Mutating a nanobody against a Cytophagales outer membrane protein

The target is an outer membrane protein beta-barrel domain-containing protein from Cytophagales: MFIFRTGRKMINSIKMTKKLLFFAGLLLISFGAFAQNENEIKVYAGTSKAFIQRQIPWFGEGSIEASNFRELGIGYSRTLLGNLGVSSGFNFSRSDILLKPAPGVEIPTRDEKFEMLSIPLIFEYTFFKYGFLAAGPLLDFQLTENNFSDQSGIGYLLGLGGKYETGNLSFSLFPNLKRHSAIPFNGTENSKYILTELGIQLGVGVKF

The starting nanobody, numbered sequentially rather than by an antibody scheme, is: EVQLVESGGGLVQAGGSLRLSCVASGITLKNRDLAWYRQPPGNERDWVATIAKDGTYYADSVKGRFTVSRDNAKNTLYLQMNSLEPEDTATYYCWDQKSAIWGQGTLVTVSS

A model of the two together, with the target as the first chain:
């Protein structure tokens, strides 16, 4: 039963994600149809320093290290009022995970892959023409099974970046911080791991 | 709520055998990294054995004498301890790495 439920859980999560992405897309298209140059489609790539740490750590446990934490995303944003905008879209993250045993534990270091799909809902405030502040929730879906608590849940992003616009094109550099699983979808673990990221995104957008 | 409950400890003479059990509730043990640790009186917890997806691993001090296993149908982790020595006297704890849950422990006393 658990094997089937675990496999079904992953498949159901993917199906639910596709349904959510469809409805989010319809909503964004509806909002985007009404204003010239207040809409933007952006693609972006990023890298981050990621930390996977237990909420209540103790002496003698091993460590989990993330490396090559990279992301790729596509987003739609719309200006709501003056300098305030909102954006949403799809974000795919991938990392290599290294499970290191504690000293005195004679287990080999083991490797895992980590993959996660996120749907951000980000509010953006532009200031001084080139700067922007962005913050909002993340709807996260971990796609891999890993030896740390599932990071699926509601997280958040906060960052401060720069944007350069020329014609209908925009270019952005966006340092940011993310915390995942602030409200986990699976709350059965007593001492969960928390994935946090300190990263940077580079983006190219088209306004319309 | 996730719980691990150890049992099977007791007093045994040197050379004897015991089988410890760790019954899990609130989680399914299949494909998890699970471990046994022990804490000798007045000392820190020492790693004893681990069962992972890719195999089983043992501390040098117990290799060939102890066997870790799991029964997925009973959701139970086992430690079979053979050829027990007085130095094996300790409170034995099971541990689930993913949830970071320890059991309450079961005392094993090995007399000479």
């Amino acid at each position: 039963m658990f094997i089937f439920r675990t496999g079904r859980k992953m498949i159901n999560s993917i199906k639910m994600t596709k349904k959510l992405l469809f409805f989010a897309g319809l909503l964004l298209i509806s909002f985007g149809a009404f204003a010239q140059n207040e809409n933007e489609i952006k693609v972006y790539a990023g890298t981050s320093k990621a930390f996977i740490q237990r909420q209540i750590p103790w002496f003698g446990e091993g460590s989990i290290e993330a490396s090559n934490f990279r992301e790729l995303g596509i987003g739609y944003s719309r200006t709501l009022l003056g300098n305030l905008g909102v954006s949403s879209g799809f974000n795919f993250s991938r990392s290599d995970i290294l499970l290191k045993p504690a000293p005195g534990v004679e287990i080999p270091t083991r490797d895992e892959k980590f993959e996660m799909l996120s749907i951000p809902l980000i509010f953006e405030y532009t200031f001084f023409k080139y700067g922007f502040l962005a913050a909002g929730p993340l709807l996260d879906f971990q796609l891999t099974e890993n030896n740390f608590s599932d990071q699926s849940g509601i997280g958040y992003l906060l960052g401060l970046g720069g944007k350069y616009e020329t014609g209908n094109l925009s270019f952005s550099l966006f340092p940011n911080l993310k915390r995942h699983s602030a409200i986990p979808f699976n709350g059965t673990e007593n001492s969960k791991y928390i994935l946090t990221e300190l990263g940077i995104q580079l983006g190219v957008g088209v306004k319309f | 709520e996730v719980q691990l409950v150890e049992s099977g400890g007791g007093l045994v003479q040197a050379g004897g055998s015991l089988r410890l059990s760790c019954v899990a509730s609130g989680i399914t043990l299949k494909n998890r990294d699970l471990a046994w640790y022990r804490q000798p009186p007045g000392n820190e917890r020492d790693w004893v054995a681990t069962i992972a997806k890719d195999g089983t691993y043992y501390a040098d001090s117990v290799k060939g004498r102890f066997t870790v296993s799991r029964d997925n149908a009973k959701n139970t982790l086992y430690l079979q301890m053979n050829s027990l020595e007085p130095e094996d006297t300790a409170t034995y704890y099971c541990w689930d790495q993913k949830s970071a849950i320890w059991g309450q422990g079961t005392l094993v006393t090995v007399s000479s």

All structures and outcomes here are model predictions, not experimental results.

What does D54Y, in CDR2, do to the starting template?

Prediction: Binding is reduced. The binder's Asp54 rests against the target's Arg110, while the tyrosine candidate has no reliable pose. Losing a negative charge beside arginine may matter in this setting.

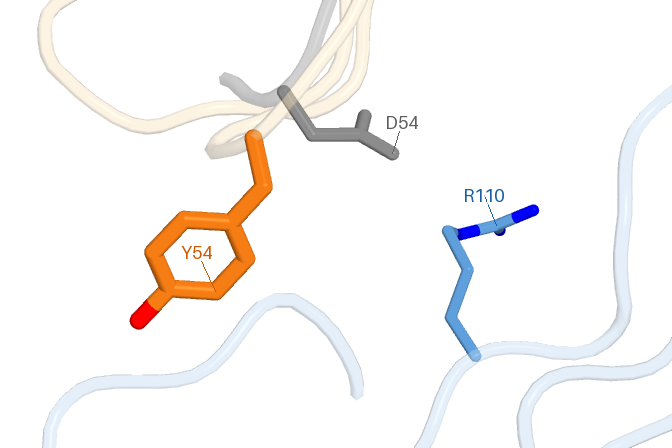
D54Y near Arg110, with the old side chain gray, the new one orange and target residues blue. These views use one predicted model apiece and draw its polar contacts as dashes; some don't hold up in repeat predictions, and the text doesn't count them.

How does D33E/K98A/S99R, spanning CDR1 and CDR3, fare?

Prediction: Binding is improved, and this becomes the template. Glu33 keeps aspartate's salt bridge to the target's Arg110 and adds a hydrogen bond from its backbone to Asn147. Where Lys98 lay against the target's Phe148, Ala98 meets Asn147 and bonds backbone to backbone with Ser149. Arg99 only grazes the target, giving up serine's packing on Glu189. The binder's Gln97 gains a hydrogen bond to Tyr193, while its Val2 leaves Thr188. The new bonds may explain the gain, but no single mutation can be credited.

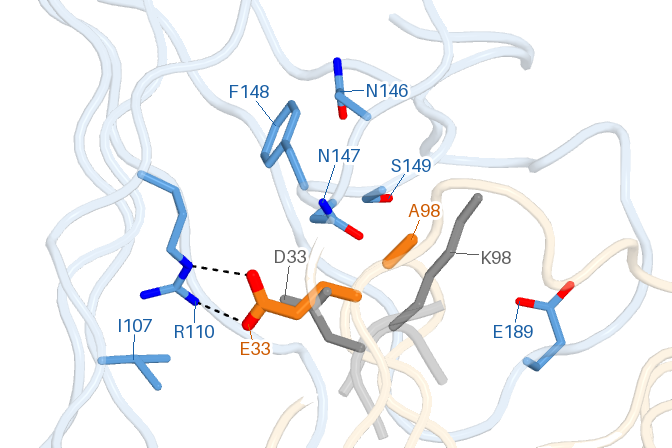
K98A and D33E with target residues including Arg110, Asn147, Phe148 and Ser149.

What about R32T/I101S, in the same two loops?

Prediction: This candidate shows improved binding and is carried forward. Arg32 and Thr32 both merely brush the target's Asn147, and Ser101 loses isoleucine's faint contact with Asn190. The contacts do not explain the gain.

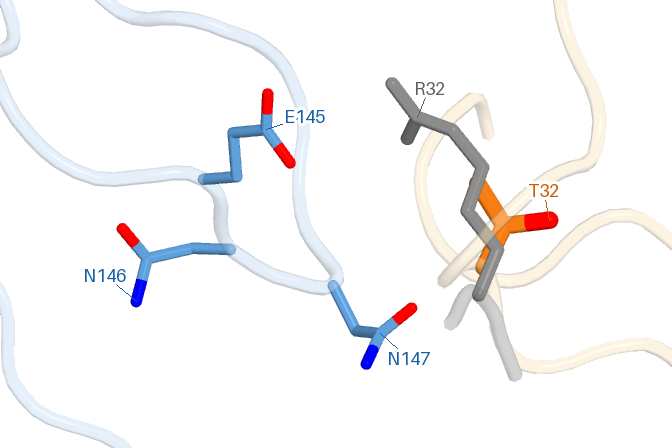
R32T beside the target's Glu145, Asn146 and Asn147.

Does T32N, in CDR1, make a difference?

Prediction: Binding is essentially unchanged, so Thr32 stays. Both small polar residues just skim the target's Asn147, suggesting that little depends on the choice. A new hydrogen bond from the binder's Ala100 backbone to Ser191 brings no clear benefit.

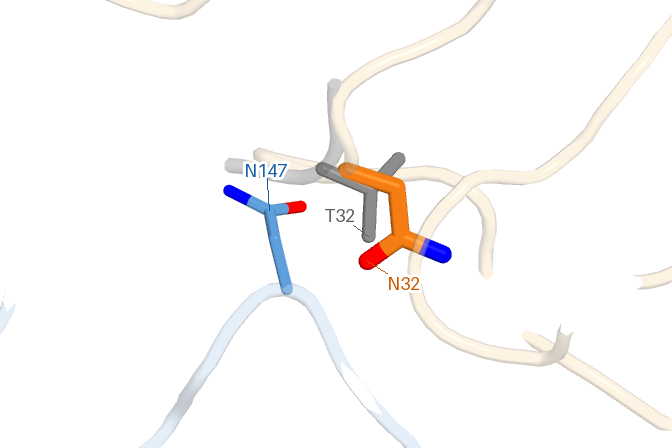
T32N beside the target's Asn147.

What happens with R99G in CDR3?

Prediction: The mutation reduces binding, and the template stands. Arg99 lightly touches the target's Glu189 and Ser191, and glycine is just as loosely placed by Ser191 and Lys192. The binder gains contacts with Glu145 and Phe148, but its Gln97 comes away from Leu99. Glycine may loosen the loop or forfeit a weak attraction to Glu189.

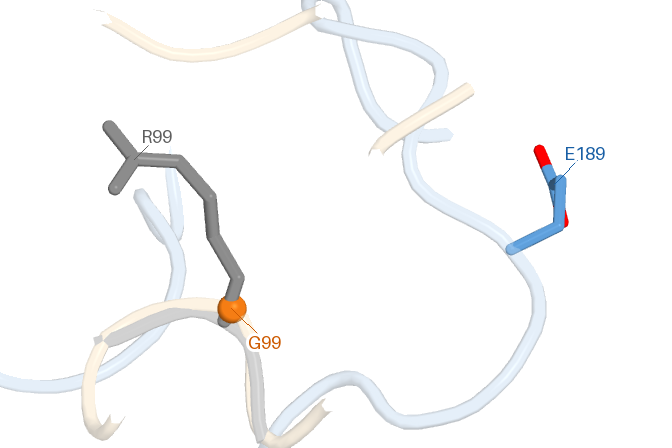
R99G near the target's Glu189.

And R99V at the same position?

Prediction: Binding is greatly reduced, so Arg99 remains. No dependable pose emerges. Arginine's slight contacts cannot account for so large a drop, though branched, nonpolar valine may suit the loop's shape or polar surroundings poorly.

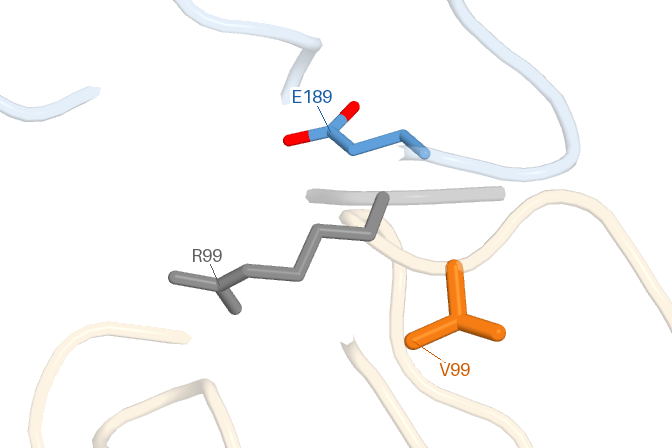
R99V laid onto the earlier design's pose, near the target's Glu189.

How does the neighbouring CDR3 mutation A98L turn out?

Prediction: A large reduction in binding follows, and Ala98 is kept. Leucine packs against the target's Asn147 and Phe148 but loses the backbone bond with Ser149. The binder's Gln97 also loses Leu99 and its hydrogen bond to the Asn147 backbone. Extra bulk probably prevents the close approach these bonds need.

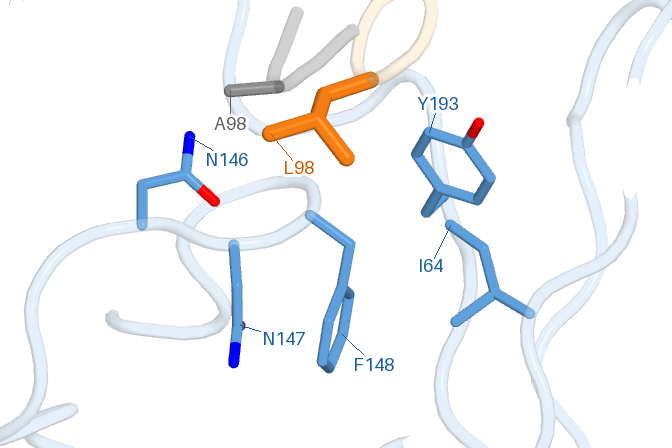
A98L among target residues including Asn147, Phe148 and Tyr193.

What comes of Y57I/R99M, in CDR2 and CDR3?

Prediction: Binding is sharply reduced, leaving the template as it is. Tyr57 lies against the target's Ile107 and Pro108, a nonpolar patch suited to a flat ring. With the ring and Arg99's charge both gone, the candidate has no settled pose, and either loss could be responsible.

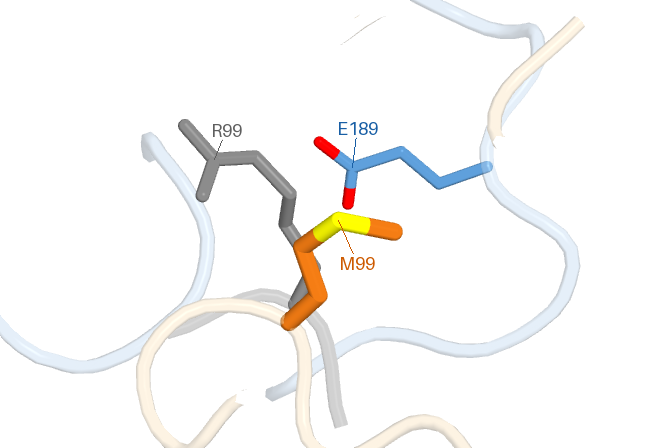
R99M laid onto the earlier design's pose, near the target's Glu189.

What if CDR2 takes Y57D/Y58T?

Prediction: Here binding is heavily reduced, and both tyrosines stay. No credible pose is found. Aspartate would put a charge against the target's Ile107 and Pro108, close to acidic Glu106. Tyr58 only brushes Glu106, making position 57 the likelier cause, though it is not tested alone.

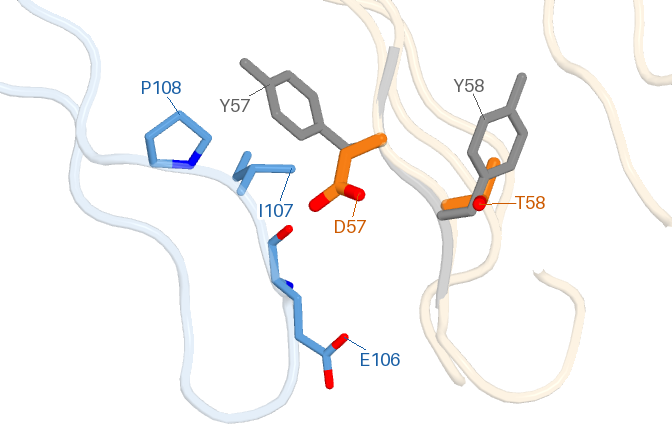
Y57D/Y58T laid onto the earlier design's pose, by the target's Glu106, Ile107 and Pro108.

What does D54Y do on the current template?

Prediction: Binding is improved, and Tyr54 joins the template. Asp54 now scarcely reaches the target's Pro108, whereas tyrosine packs against both Pro108 and Arg110, partners that suit an aromatic ring. The backbones of the binder's Ala98 and Ala100 gain hydrogen bonds to Ser149 and Ser191, while Glu33 loses its bond to Asn147. This mutation reduced predicted binding in the starting design, so its effect evidently depends on the intervening changes.

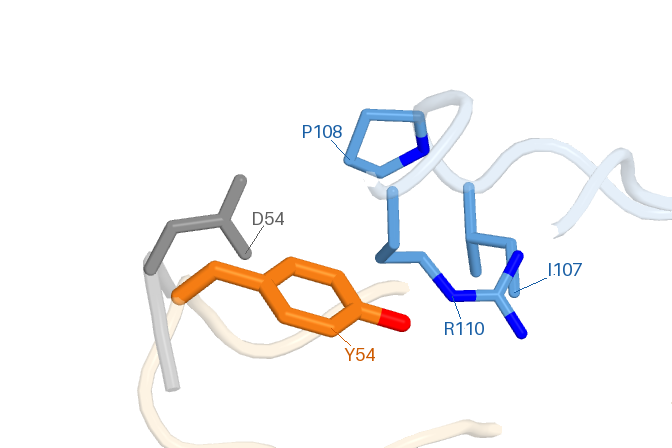
D54Y with the target's Ile107, Pro108 and Arg110.

What is the effect of E33L in CDR1?

Prediction: It greatly reduces binding, so Glu33 is retained. Leucine cannot form glutamate's salt bridge with the target's Arg110, and the candidate finds no convincing pose. That charge pair appears to anchor the interface.

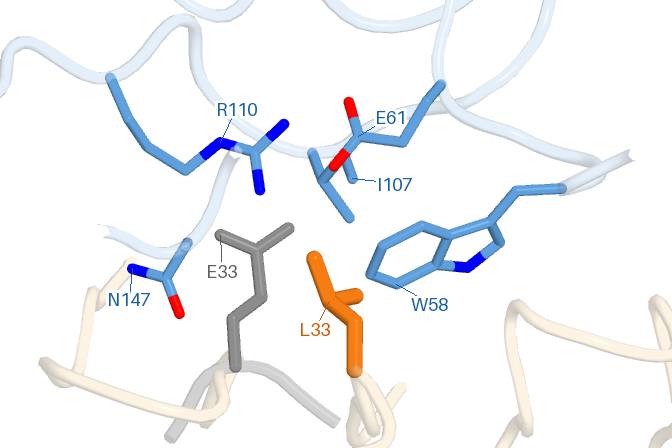
E33L among target residues including Ile107, Arg110 and Asn147.

How does E33D/Y54N/Q97V, touching all three CDRs, compare?

Prediction: Binding is much reduced, and the template holds. The pose becomes uncertain. Aspartate paired with the target's Arg110 in the starting design, so the other mutations seem likelier causes. Asn54 lacks the ring that covers Pro108 and Arg110, and valine cannot make Gln97's side-chain hydrogen bonds to Tyr193 and the Asn147 backbone.

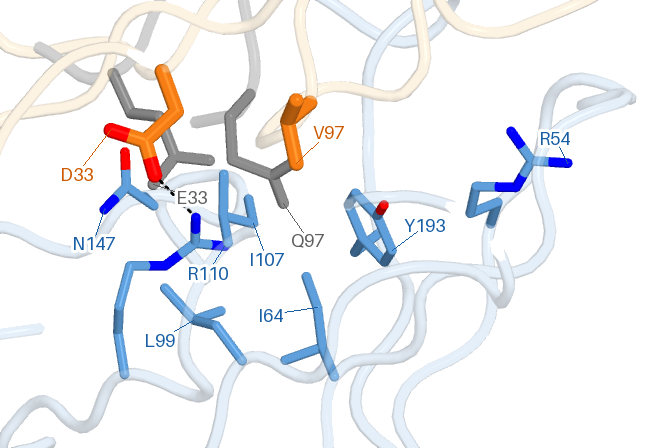
Q97V and E33D with target residues including Arg110, Asn147 and Tyr193.

Where does Y57S/A98T/S101Q, in CDR2 and CDR3, lead?

Prediction: The result is strongly reduced binding, and none of these mutations is kept. There is no trustworthy pose to inspect. Ser57 removes the ring from the target's Ile107 and Pro108, Thr98 adds bulk beside Asn147 and Ser149, and Gln101 replaces a serine that hardly meets Ser191. Their effects cannot be separated.

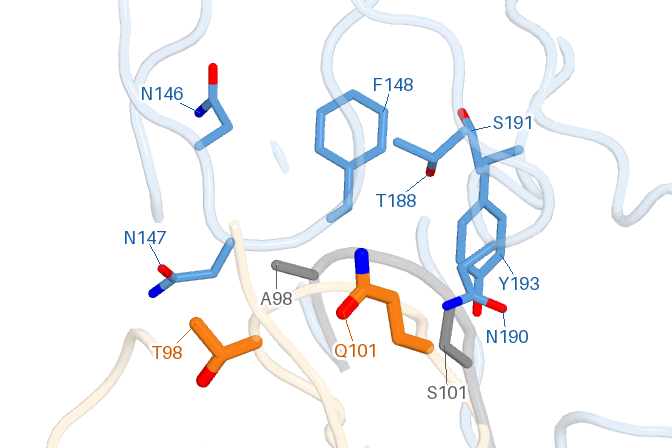
A98T and S101Q with target residues including Asn147, Phe148 and Ser191.

What about Q97W/A98K/S101T, all within CDR3?

Prediction: Binding is reduced by a wide margin, so the template stays. Trp97 packs on the target's Gly62 and Ile64 and keeps the backbone bond to Tyr193, but loses glutamine's side-chain hydrogen bonds. Lys98 bonds to the Asn147 backbone instead of Ser149, and Thr101 grazes Lys192 instead of Ser191. The binder also loses packing on Arg54, Phe59 and Pro108, suggesting that the larger residues shift its whole fit.

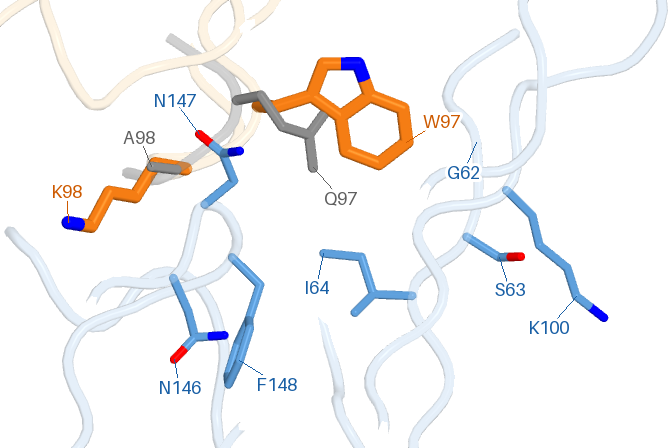
Q97W and A98K with target residues including Gly62, Ile64 and Asn147.

How does Y57I/R99A/S101N, across CDR2 and CDR3, perform?

Prediction: This combination greatly reduces binding and is set aside. It yields no clear pose. Tyr57's ring is removed from the target's Ile107 and Pro108, Arg99's many light contacts include Glu189, and Ser101 only skims Ser191. The first two replacements are plausible causes, but neither is isolated.

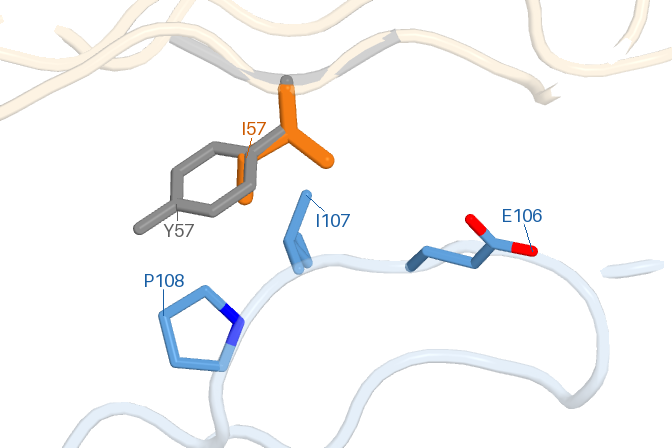
Y57I laid onto the earlier design's pose, by the target's Glu106, Ile107 and Pro108.

What does E33W do in CDR1?

Prediction: Binding is severely reduced, and Glu33 stays. Tryptophan gives up the salt bridge to the target's Arg110, and no reliable pose remains. As with leucine, nonpolar bulk seems unable to stand in for the charge.

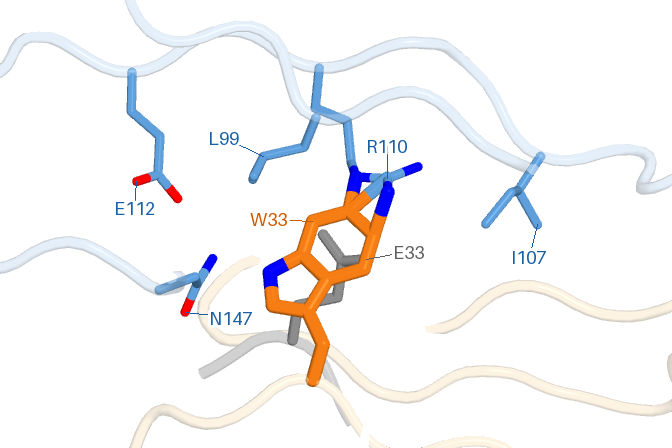
E33W among target residues including Leu99, Arg110 and Asn147.

Which design comes out best overall?

The best carries R32T/D33E/D54Y/K98A/S99R/I101S. Its predicted binding is greatly improved over the start, with moderate confidence in the modelled interface.

Its sequence is: EVQLVESGGGLVQAGGSLRLSCVASGITLKNTELAWYRQPPGNERDWVATIAKYGTYYADSVKGRFTVSRDNAKNTLYLQMNSLEPEDTATYYCWDQARASWGQGTLVTVSS

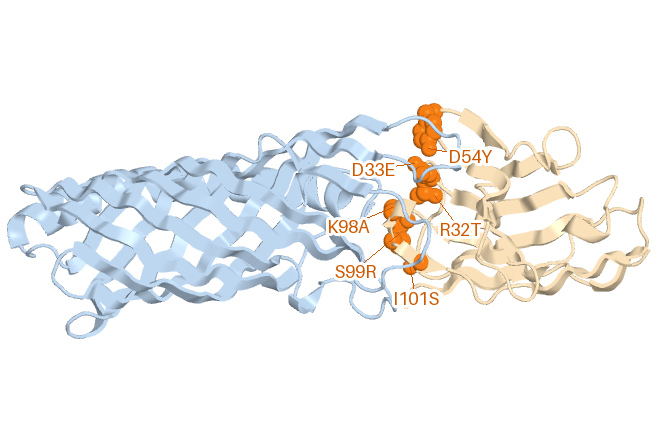
The final complex, with the target pale blue, the binder pale orange and side chains that differ from the start as orange spheres.

What does this target want from a binder?

The predictions favor an acidic residue at binder position 33, paired with the target's Arg110. They favor tyrosine at 57 against Ile107 and Pro108, although it is only ever replaced alongside other mutations. Tyrosine at 54 covers Pro108 and Arg110, but helps only with the other adopted changes present.

In CDR3, the favored pattern is glutamine at 97, hydrogen bonding to Asn147 and Tyr193, and a small residue at 98 whose backbone can reach Ser149. Arginine at 99 outperforms glycine and valine despite its light contacts, while threonine and asparagine serve equally at CDR1 position 32.

Unmutated binder residues supply further modelled packing: Tyr37, Trp95 and Trp102 on the target's Trp58, Trp47 and Thr50 on Ile107, and Ala100 on Arg54, Lys192 and Tyr193. The predictions argue against nonpolar residues at 33, added bulk at 98, and combinations that remove Tyr57 or Gln97.